# Design review: a minibinder against the bacterial GTP-binding subunit of protease

Target sequence: MFDRYDAGEQAVLVHIYFSQDKDMEDLLEFESLVSSAGVEAMQVITGSRKAPHPKYFVGEGKAVEIAEAVKATGAAVVLFDHALSPAQERNLERLCECRVIDRTGLILDIFAQRARTHEGKLQVELAQLRHLATRLVRGWTHLERQKGGIGLRGPGETQLETDRRLLRNRIVQIQSRLEKVEKQREQGRQSRIKADVPTVSLGGLYQRRKIHPF

Starting binder sequence: DLFVKFFKEYNKKLEAAERFFEKMEDSDDDDFDEEFDEEFDELIEEINEQLDKQFKKFLKEEKQ

The predicted pose of the binder on its target:
């Protein structure tokens, strides 16, 4: 399942300052973003660094602090106000023993909630799936890529490789749906050209659907 | 629709990045991992910066 979190879910928020400039406005924006996603912030952890740490994005001591906050609050997810590398995300998930979602994932979720049209919703869902796929690209394995080796696909296949295959299949499904939307739009254009139908009946139906999502 | 137009372009860029990775995955070359990882990270980071900029524009429009 590719859902990142549920509405009303409890989270630990992390915001790291890399400079002194306008840091308070950035944190307030992050908190507003999380609230827009319907997530309850149980604790907000901040810190200062000159540059991201390769292993955890934050320092090791801060990473332990985050993990302890998750345990203390019972939070189901950690939300970072920063883009994380796949390695940083995996390392944090292992340490915190819960899901970790970076700023990119959160922004895409907000856009998914705000998309108004069918095509828009599909395009954002595709973006969410492709973003998740970038999280699964990292961490090359030494598994043989040639077919016919011992442990061809079964016992030698990691969970990561299985998740990549399933995700790719779902991306293809969404792309197929987008192709159908494009065909229907083309057919609708041709029908409007040929049909002498009163604009009120057609325009009213289409306008209502475009207006309702927000 | 500017929303759909943005995400179409965003998704095209991500697809191009995925195709580049899939091409290199078929090579089964262990020696290139560090340079490949850096190029892939930079490409994804650039694409995601565009998303963040679009999101900031979206938020400003909602304040109006």
């Amino acid at each position: 399942m590719f859902d990142r979190y549920d509405a009303g879910e409890q989270a630990v928020l992390v915001h790291i300052y890399f400079s002194q400039d306008k840091d308070m406005e950035d944190l307030l924006e992050f908190e507003s973003l999380v609230s827009s996603a319907g997530v309850e912030a149980m604790q907000v952890i901040t810190g200062s660094r000159k540059a991201p740490h390769p292993k955890y994005f934050v320092g090791e001591g801060k990473a332990v602090e985050i993990a302890e906050a998750v345990k203390a609050t019972g939070a189901a997810v950690v939300l970072f106000d920063h883009a994380l590398s796949p390695a940083q995300e995996r390392n944090l998930e292992r340490l915190c023993e819960c899901r970790v979602i970076d700023r990119t994932g959160l922004i895409l979720d907000i856009f998914a909630q705000r998309a108004r049209t069918h095509e828009g919703k599909l395009q954002v869902e595709l973006a969410q799936l492709r973003h998740l796929a970038t999280r699964l690209v990292r961490g090359w394995t030494h598994l043989e890529r040639q077919k016919g080796g011992i442990g061809l696909r079964g016992p030698g296949e990691t969970q990561l490789e299985t998740d990549r295959r399933l995700l790719r299949n779902r991306i293809v499904q969404i792309q197929s749906r987008l192709e159908k939307v494009e065909k229907q739009r083309e057919q609708g254009r041709q029908s409007r050209i040929k049909a002498d139908v009163p604009t009120v009946s057609l325009g009213g139906l289409y306008q209502r659907r475009k207006i309702h999502p927000f | 629709d500017l929303f759909v137009k943005f995400f179409k372009e965003y998704n095209k860029k991500l697809e191009a990045a995925e195709r580049f990775f899939e091409k290199m995955e078929d090579s089964d070359d262990d020696d290139f991992d560090e340079e490949f990882d850096e190029e892939f990270d930079e490409l994804i980071e650039e694409i995601n910066e565009q998303l963040d900029k679009q999101f900031k524009k979206f938020l400003k429009e909602e304040k109006q």

All structures and outcomes here were computed, and none was measured in an assay.

## Trial 1: D37Q+E62V

On binder helix 2, D37 grazed target R138, and E62 formed a salt bridge with target R114. The predicted binding verdict for D37Q+E62V was no real change, so the starting design remained the running best.

Q37 hydrogen-bonded to target R138, while V62 had no lasting partner. The new bond may have offset the lost salt bridge, or neither may have mattered much.

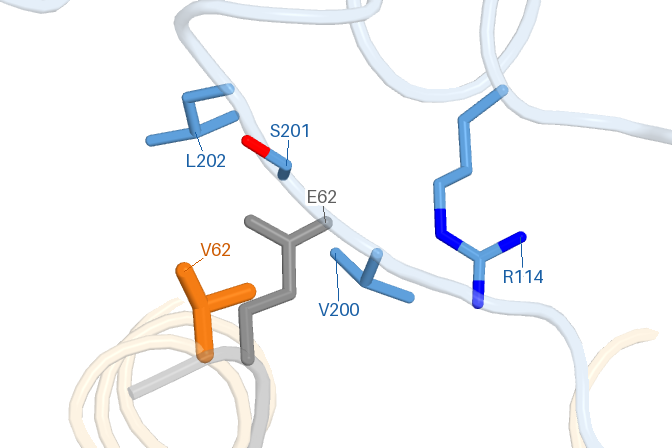
Binder E62V near target R114, with the old side chain in gray, the new one in orange and target residues in blue. These views use one predicted model apiece and draw its polar contacts as dashes; the text goes by what most predictions agree on, which may be fewer bonds.

## Trial 2: D37L+F55A

Binder D37 lay just within reach of target R138, while F55 rested against a hydrophobic patch of target L33, I107, I110 and F111. Predicted binding by the D37L+F55A variant surpassed that of the running best, and both mutations were carried forward.

L37 made no consistent contact, and A55 kept only target I107. The binder shifted, bringing its L14 onto target A127 and its Q54 onto target F111. Removing the bulky ring may have let the helices settle better, although neither mutation was tried alone.

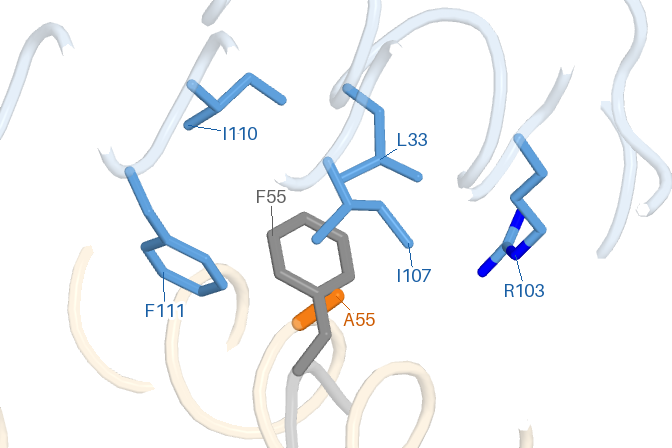
Binder F55A beside target L33, I107, I110 and F111.

## Trial 3: Y10D+A55L

Y10, on binder helix 1, lay against target A127, and binder A55 against target I107. The call for Y10D+A55L was that predicted binding fell sharply, and the pair was dropped.

The variant could not be placed reliably on the target, leaving no new contacts to inspect. Aspartate probably suited the nonpolar contact at position 10 poorly, since burying a charge is costly. Leucine may also have restored unhelpful bulk at position 55.

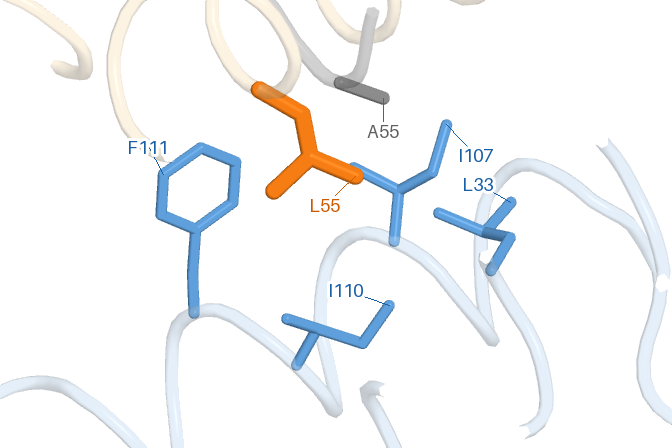
Binder A55L with target L33, I107, I110 and F111.

## Trial 4: F21R+L51E+D52E

Binder F21 touched target T134 and V137, L51 sat among target T104, I107, L108 and F111, and D52 paired with target R103. By the model's reckoning, the F21R+L51E+D52E variant was a far weaker binder than the running best, and it was discarded.

No dependable binding arrangement emerged. Putting charges at two hydrophobic contacts seemed a likelier cause than lengthening the acid at position 52, but the effects were not separated.

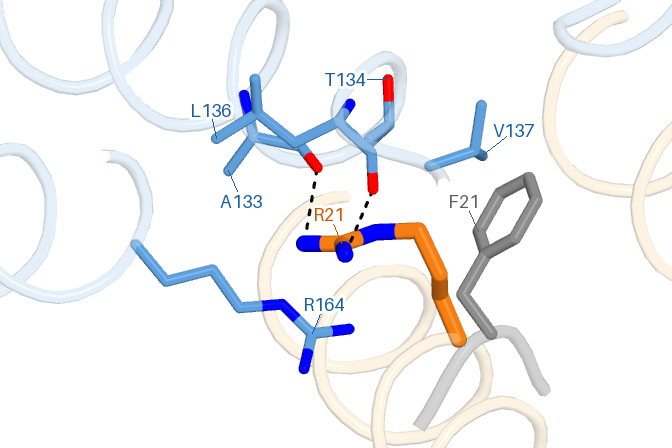
Binder F21R near target T134, V137 and R164.

## Trial 5: N11Y+E15Y+E25Q

Binder N11 hydrogen-bonded to the side chain of target Q123 and the backbone of target Q123 and A127. Farther along helix 1, E15 leaned on target R130, and E25 formed a salt bridge with target R164. The verdict on N11Y+E15Y+E25Q was much worse predicted binding, so the running best stood.

The variant's position on the target was uncertain. Tyrosine probably could not reproduce the close hydrogen bonding of asparagine's small amide. Removing two acids near target arginines may have added to the loss.

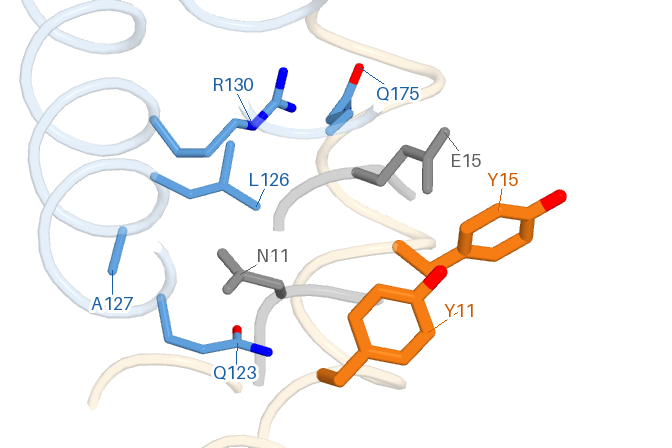
Binder N11Y+E15Y with target Q123, L126, A127 and R130.

## Trial 6: F3Y+Y10D+F58I

Binder F3 nestled among target F111, A115, G120 and V124, and Y10 met target A127. Binder F58 contacted target S36, I110, F111 and R114. Computed binding by the F3Y+Y10D+F58I variant trailed far behind that of the running best, and nothing was kept.

The prediction gave no trustworthy complex. Y10D was a suspect because it also featured in trial 3, but a hydroxyl in the nonpolar site at position 3, or losing the ring at 58, could also have hurt.

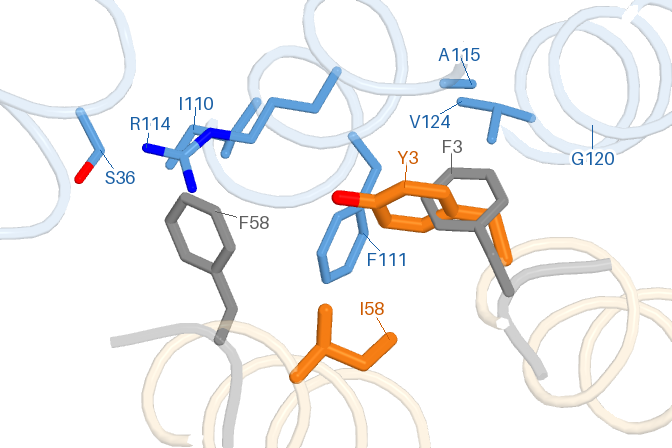
Binder F3Y+F58I around target I110, F111, R114, A115 and V124.

## Trial 7: L51V+F58M

Binder L51 and F58 shared target F111, with L51 also reaching target T104, I107 and L108, and F58 target S36, I110 and R114. For L51V+F58M, the call was that predicted binding went down, and the running best was retained.

V51 reached only target I107 and F111, and M58 only target I110 and F111. Gains elsewhere, including a hydrogen bond from binder N48 to target T104, apparently did not make up for the thinner packing. Size and shape seemed to matter even among hydrophobic residues.

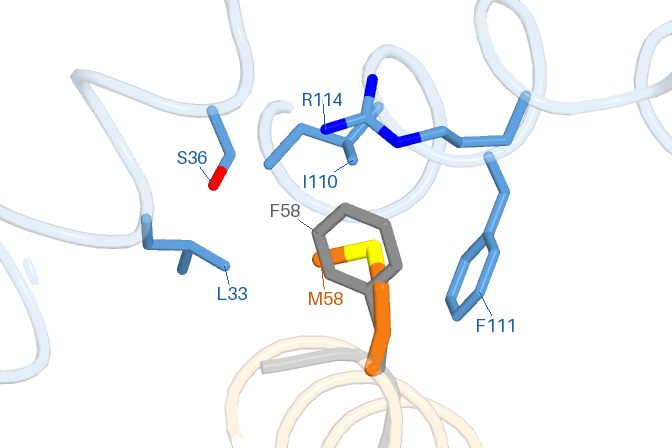
Binder F58M beside target S36, I110, F111 and R114.

## Trial 8: D52S+Q54D

Binder D52 held a salt bridge to target R103, while Q54 lay against target F111. As modelled, the D52S+Q54D variant was a much weaker binder than the running best and was set aside.

S52 still engaged target R103, through a hydrogen bond, but D54 had no stable contact. The binder moved, separating its L14 from target A127 and its L51 from target T104. A carboxylate beside the aromatic F111 was a plausible cause, though this trial did not isolate it.

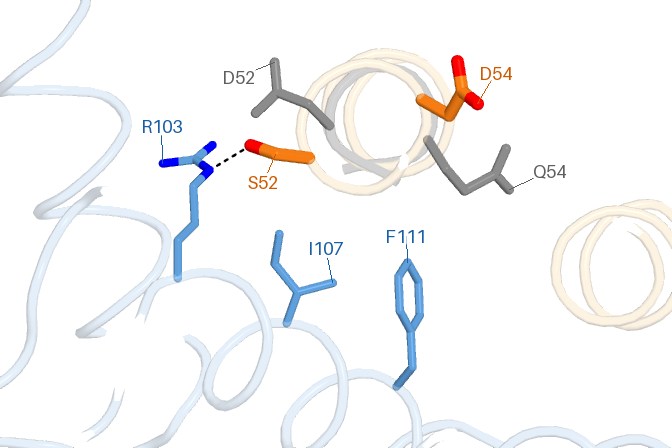
Binder D52S+Q54D with target R103, I107 and F111.

## Trial 9: E18Q+E62R

Binder E18 and E62 formed salt bridges with target R130 and R114, respectively. The verdict for E18Q+E62R was that predicted binding held about steady, and the running best was unchanged.

Q18 only brushed target R130. R62 hydrogen-bonded to target S36 but put a positive charge near target R114. Together with trial 1, this suggested that neither salt bridge was essential.

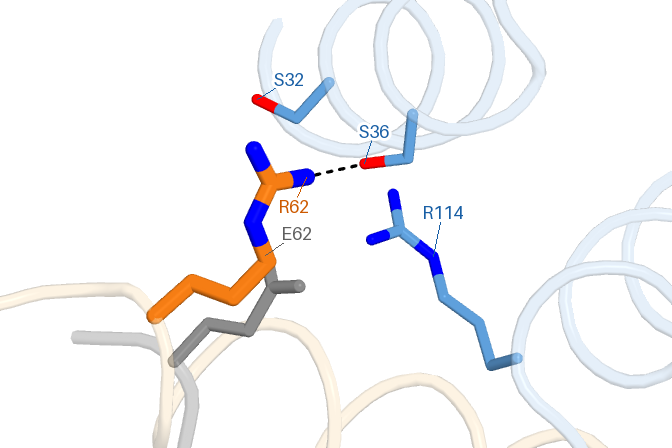
Binder E62R near target S32, S36 and R114.

## Trial 10: F3L+E18L+I44V

Binder F3 contacted target F111, A115, G120 and V124, E18 paired with target R130, and I44 had no regular target partner. Predicted binding by the F3L+E18L+I44V variant exceeded that of the running best, which it replaced.

L3 kept target F111 and A115, L18 spread across target R130, A133 and T134, and V44 met target T134. The binder shifted, adding contacts from its L14 to target H131 and its F32 to target T141, plus a salt bridge from its E34 to target R138. Better nonpolar coverage around T134 may explain the gain, but the credit belonged to the set.

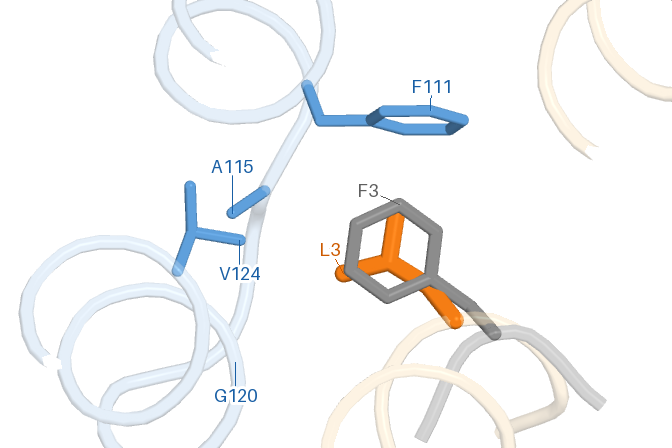
Binder F3L among target F111, A115, G120 and V124.

## Trial 11: L14Y+N48V

Binder L14 rested on target R130 and H131, and N48 on target T104. The call on L14Y+N48V was a steep drop in predicted binding, and neither mutation was kept.

Y14 added target A127 and T134 and hydrogen-bonded to target H131, while V48 still touched T104. These richer contacts did not explain the loss. The larger ring may have displaced the binder, which shifted and lost contacts including its Y10 with target A127. Losing the polar amide at 48 was another possible cost.

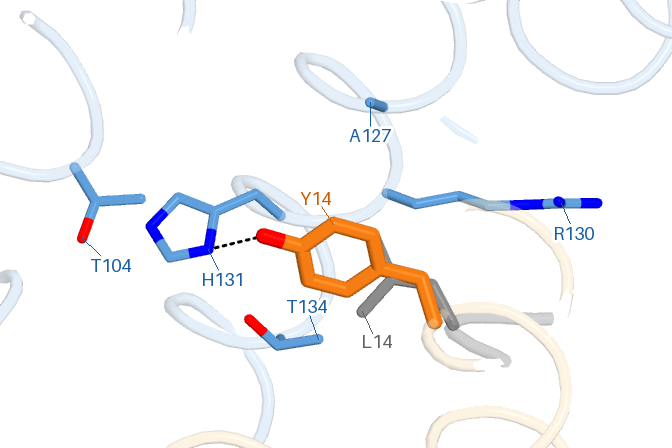
Binder L14Y beside target A127, R130, H131 and T134.

## Trial 12: L14V+E25Y+Q54W

Binder L14 touched target R130 and H131, E25 paired with target R164, and Q54 skimmed target F111. By the model's reckoning, the L14V+E25Y+Q54W variant was about as good a binder as the running best, which stayed in place.

V14 kept only target R130, Y25 met target T141 and hydrogen-bonded to target E144, and W54 lay on target F111. The binder moved, and its L51 lost contact with F111. Gains and losses may have roughly cancelled.

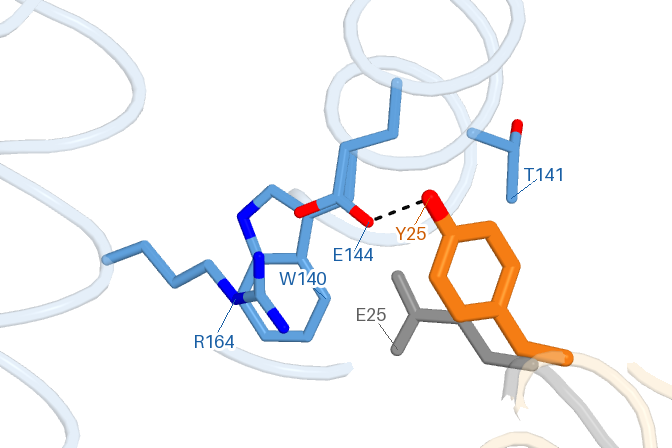
Binder E25Y near target T141, E144 and R164.

## Trial 13: K8R+L18Y+N48S

Binder K8 touched target Q123 and formed a salt bridge with target E182, close to the like charge of target R185. Binder L18 covered target R130, A133 and T134, and N48 met target T104. The verdict on K8R+L18Y+N48S was greatly worsened predicted binding, so the set was dropped.

R8 paired with target E119 instead, Y18 traded target T134 for I171, and S48 scarcely reached T104. The binder shifted and lost the salt bridge from its E15 to target R130. Excess bulk at 18 or weaker contact at 48 could have contributed.

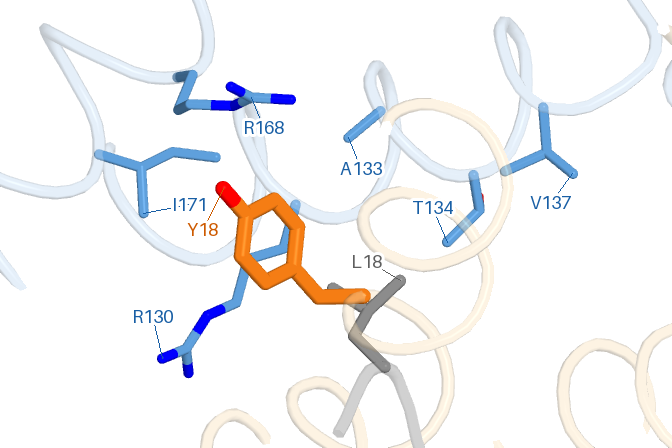
Binder L18Y with target R130, A133, T134 and I171.

## Trial 14: F7M+D52S

Binder F7 sat among target L108, F111, Q123, V124 and A127, while D52 paired with target R103 and touched target I107. Computed binding by the F7M+D52S variant surpassed that of the running best, and both mutations were adopted.

M7 kept all those partners except A127, and S52 hydrogen-bonded to target R103. Binder Y10 gained target L108, and binder L3 gained target R114. Flexible methionine may have let these neighbors fit more closely. D52S had also appeared in trial 8, which pointed toward Q54D as the problem there, although the backgrounds differed.

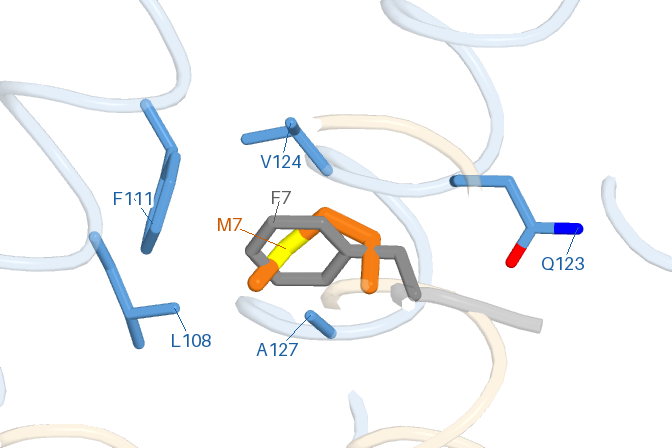
Binder F7M among target L108, F111, Q123, V124 and A127.

## Trial 15: D1E+L14H

D1, at the binder's N-terminus, made glancing contact with target T117, and binder L14 lay against target R130 and H131. The call for D1E+L14H was that predicted binding fell a long way, and the pair was rejected.

No reliable placement was found. Because D1E was a conservative change at the edge, the polar ring at position 14 was the likelier cause, consistent with trial 11.

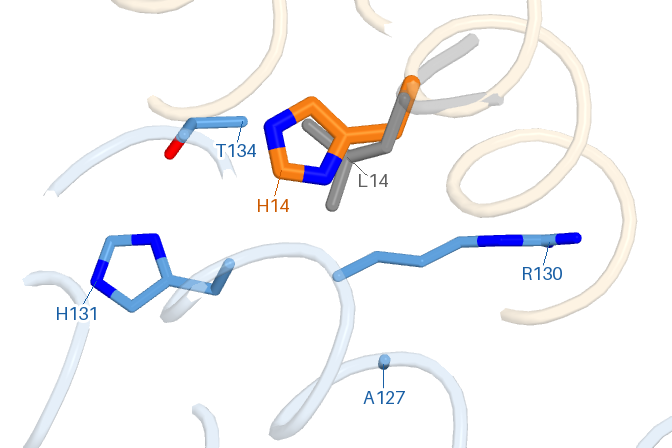
Binder L14H, overlaid on the earlier design's pose, with target A127, R130, H131 and T134.

## The overall best design

The design from trial 14 was the overall best and was predicted to bind far better than the start, with a confidently modelled interface. It carried F3L+F7M+E18L+D37L+I44V+D52S+F55A.

Final binder sequence: DLLVKFMKEYNKKLEAALRFFEKMEDSDDDDFDEEFLEEFDELVEEINEQLSKQAKKFLKEEKQ

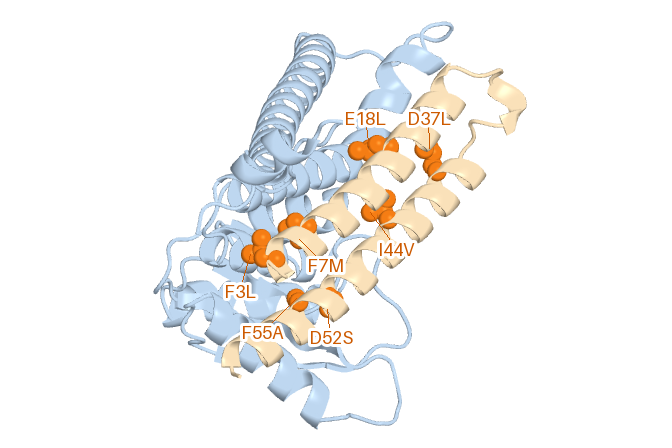
The whole final complex, with the target in pale blue, the binder in pale orange and side chains that differ from the start as orange spheres.

## What this target wants from a binder

Mutations always came in groups, so preferences at single positions were inferred. The predictions favored hydrophobic cover over target I107, L108, F111 and V124, supplied by binder L3, M7, Y10, L51, A55 and F58. Improving sets replaced phenylalanine with leucine at 3, methionine at 7 and alanine at 55, whereas trimming L51 and F58 together weakened predicted binding.

Along target Q123 to V137, the predictions favored a small hydrogen-bonding amide at binder position 11, aliphatic side chains at 14, 18 and 44, and retention of F21. Binder acids at 15, 22, 25, 34, 41 and 62 paired with target arginines, though those at 25 and 62 appeared replaceable. Serine at binder position 52 sufficed opposite target R103.

The predictions disfavored sets that put charges at binder positions 10, 21, 51 or 54, placed rings at 11, 14 or 18, or replaced N48. Overall, they favored modest nonpolar side chains that fitted the surface over bulkier ones that merely touched more of it.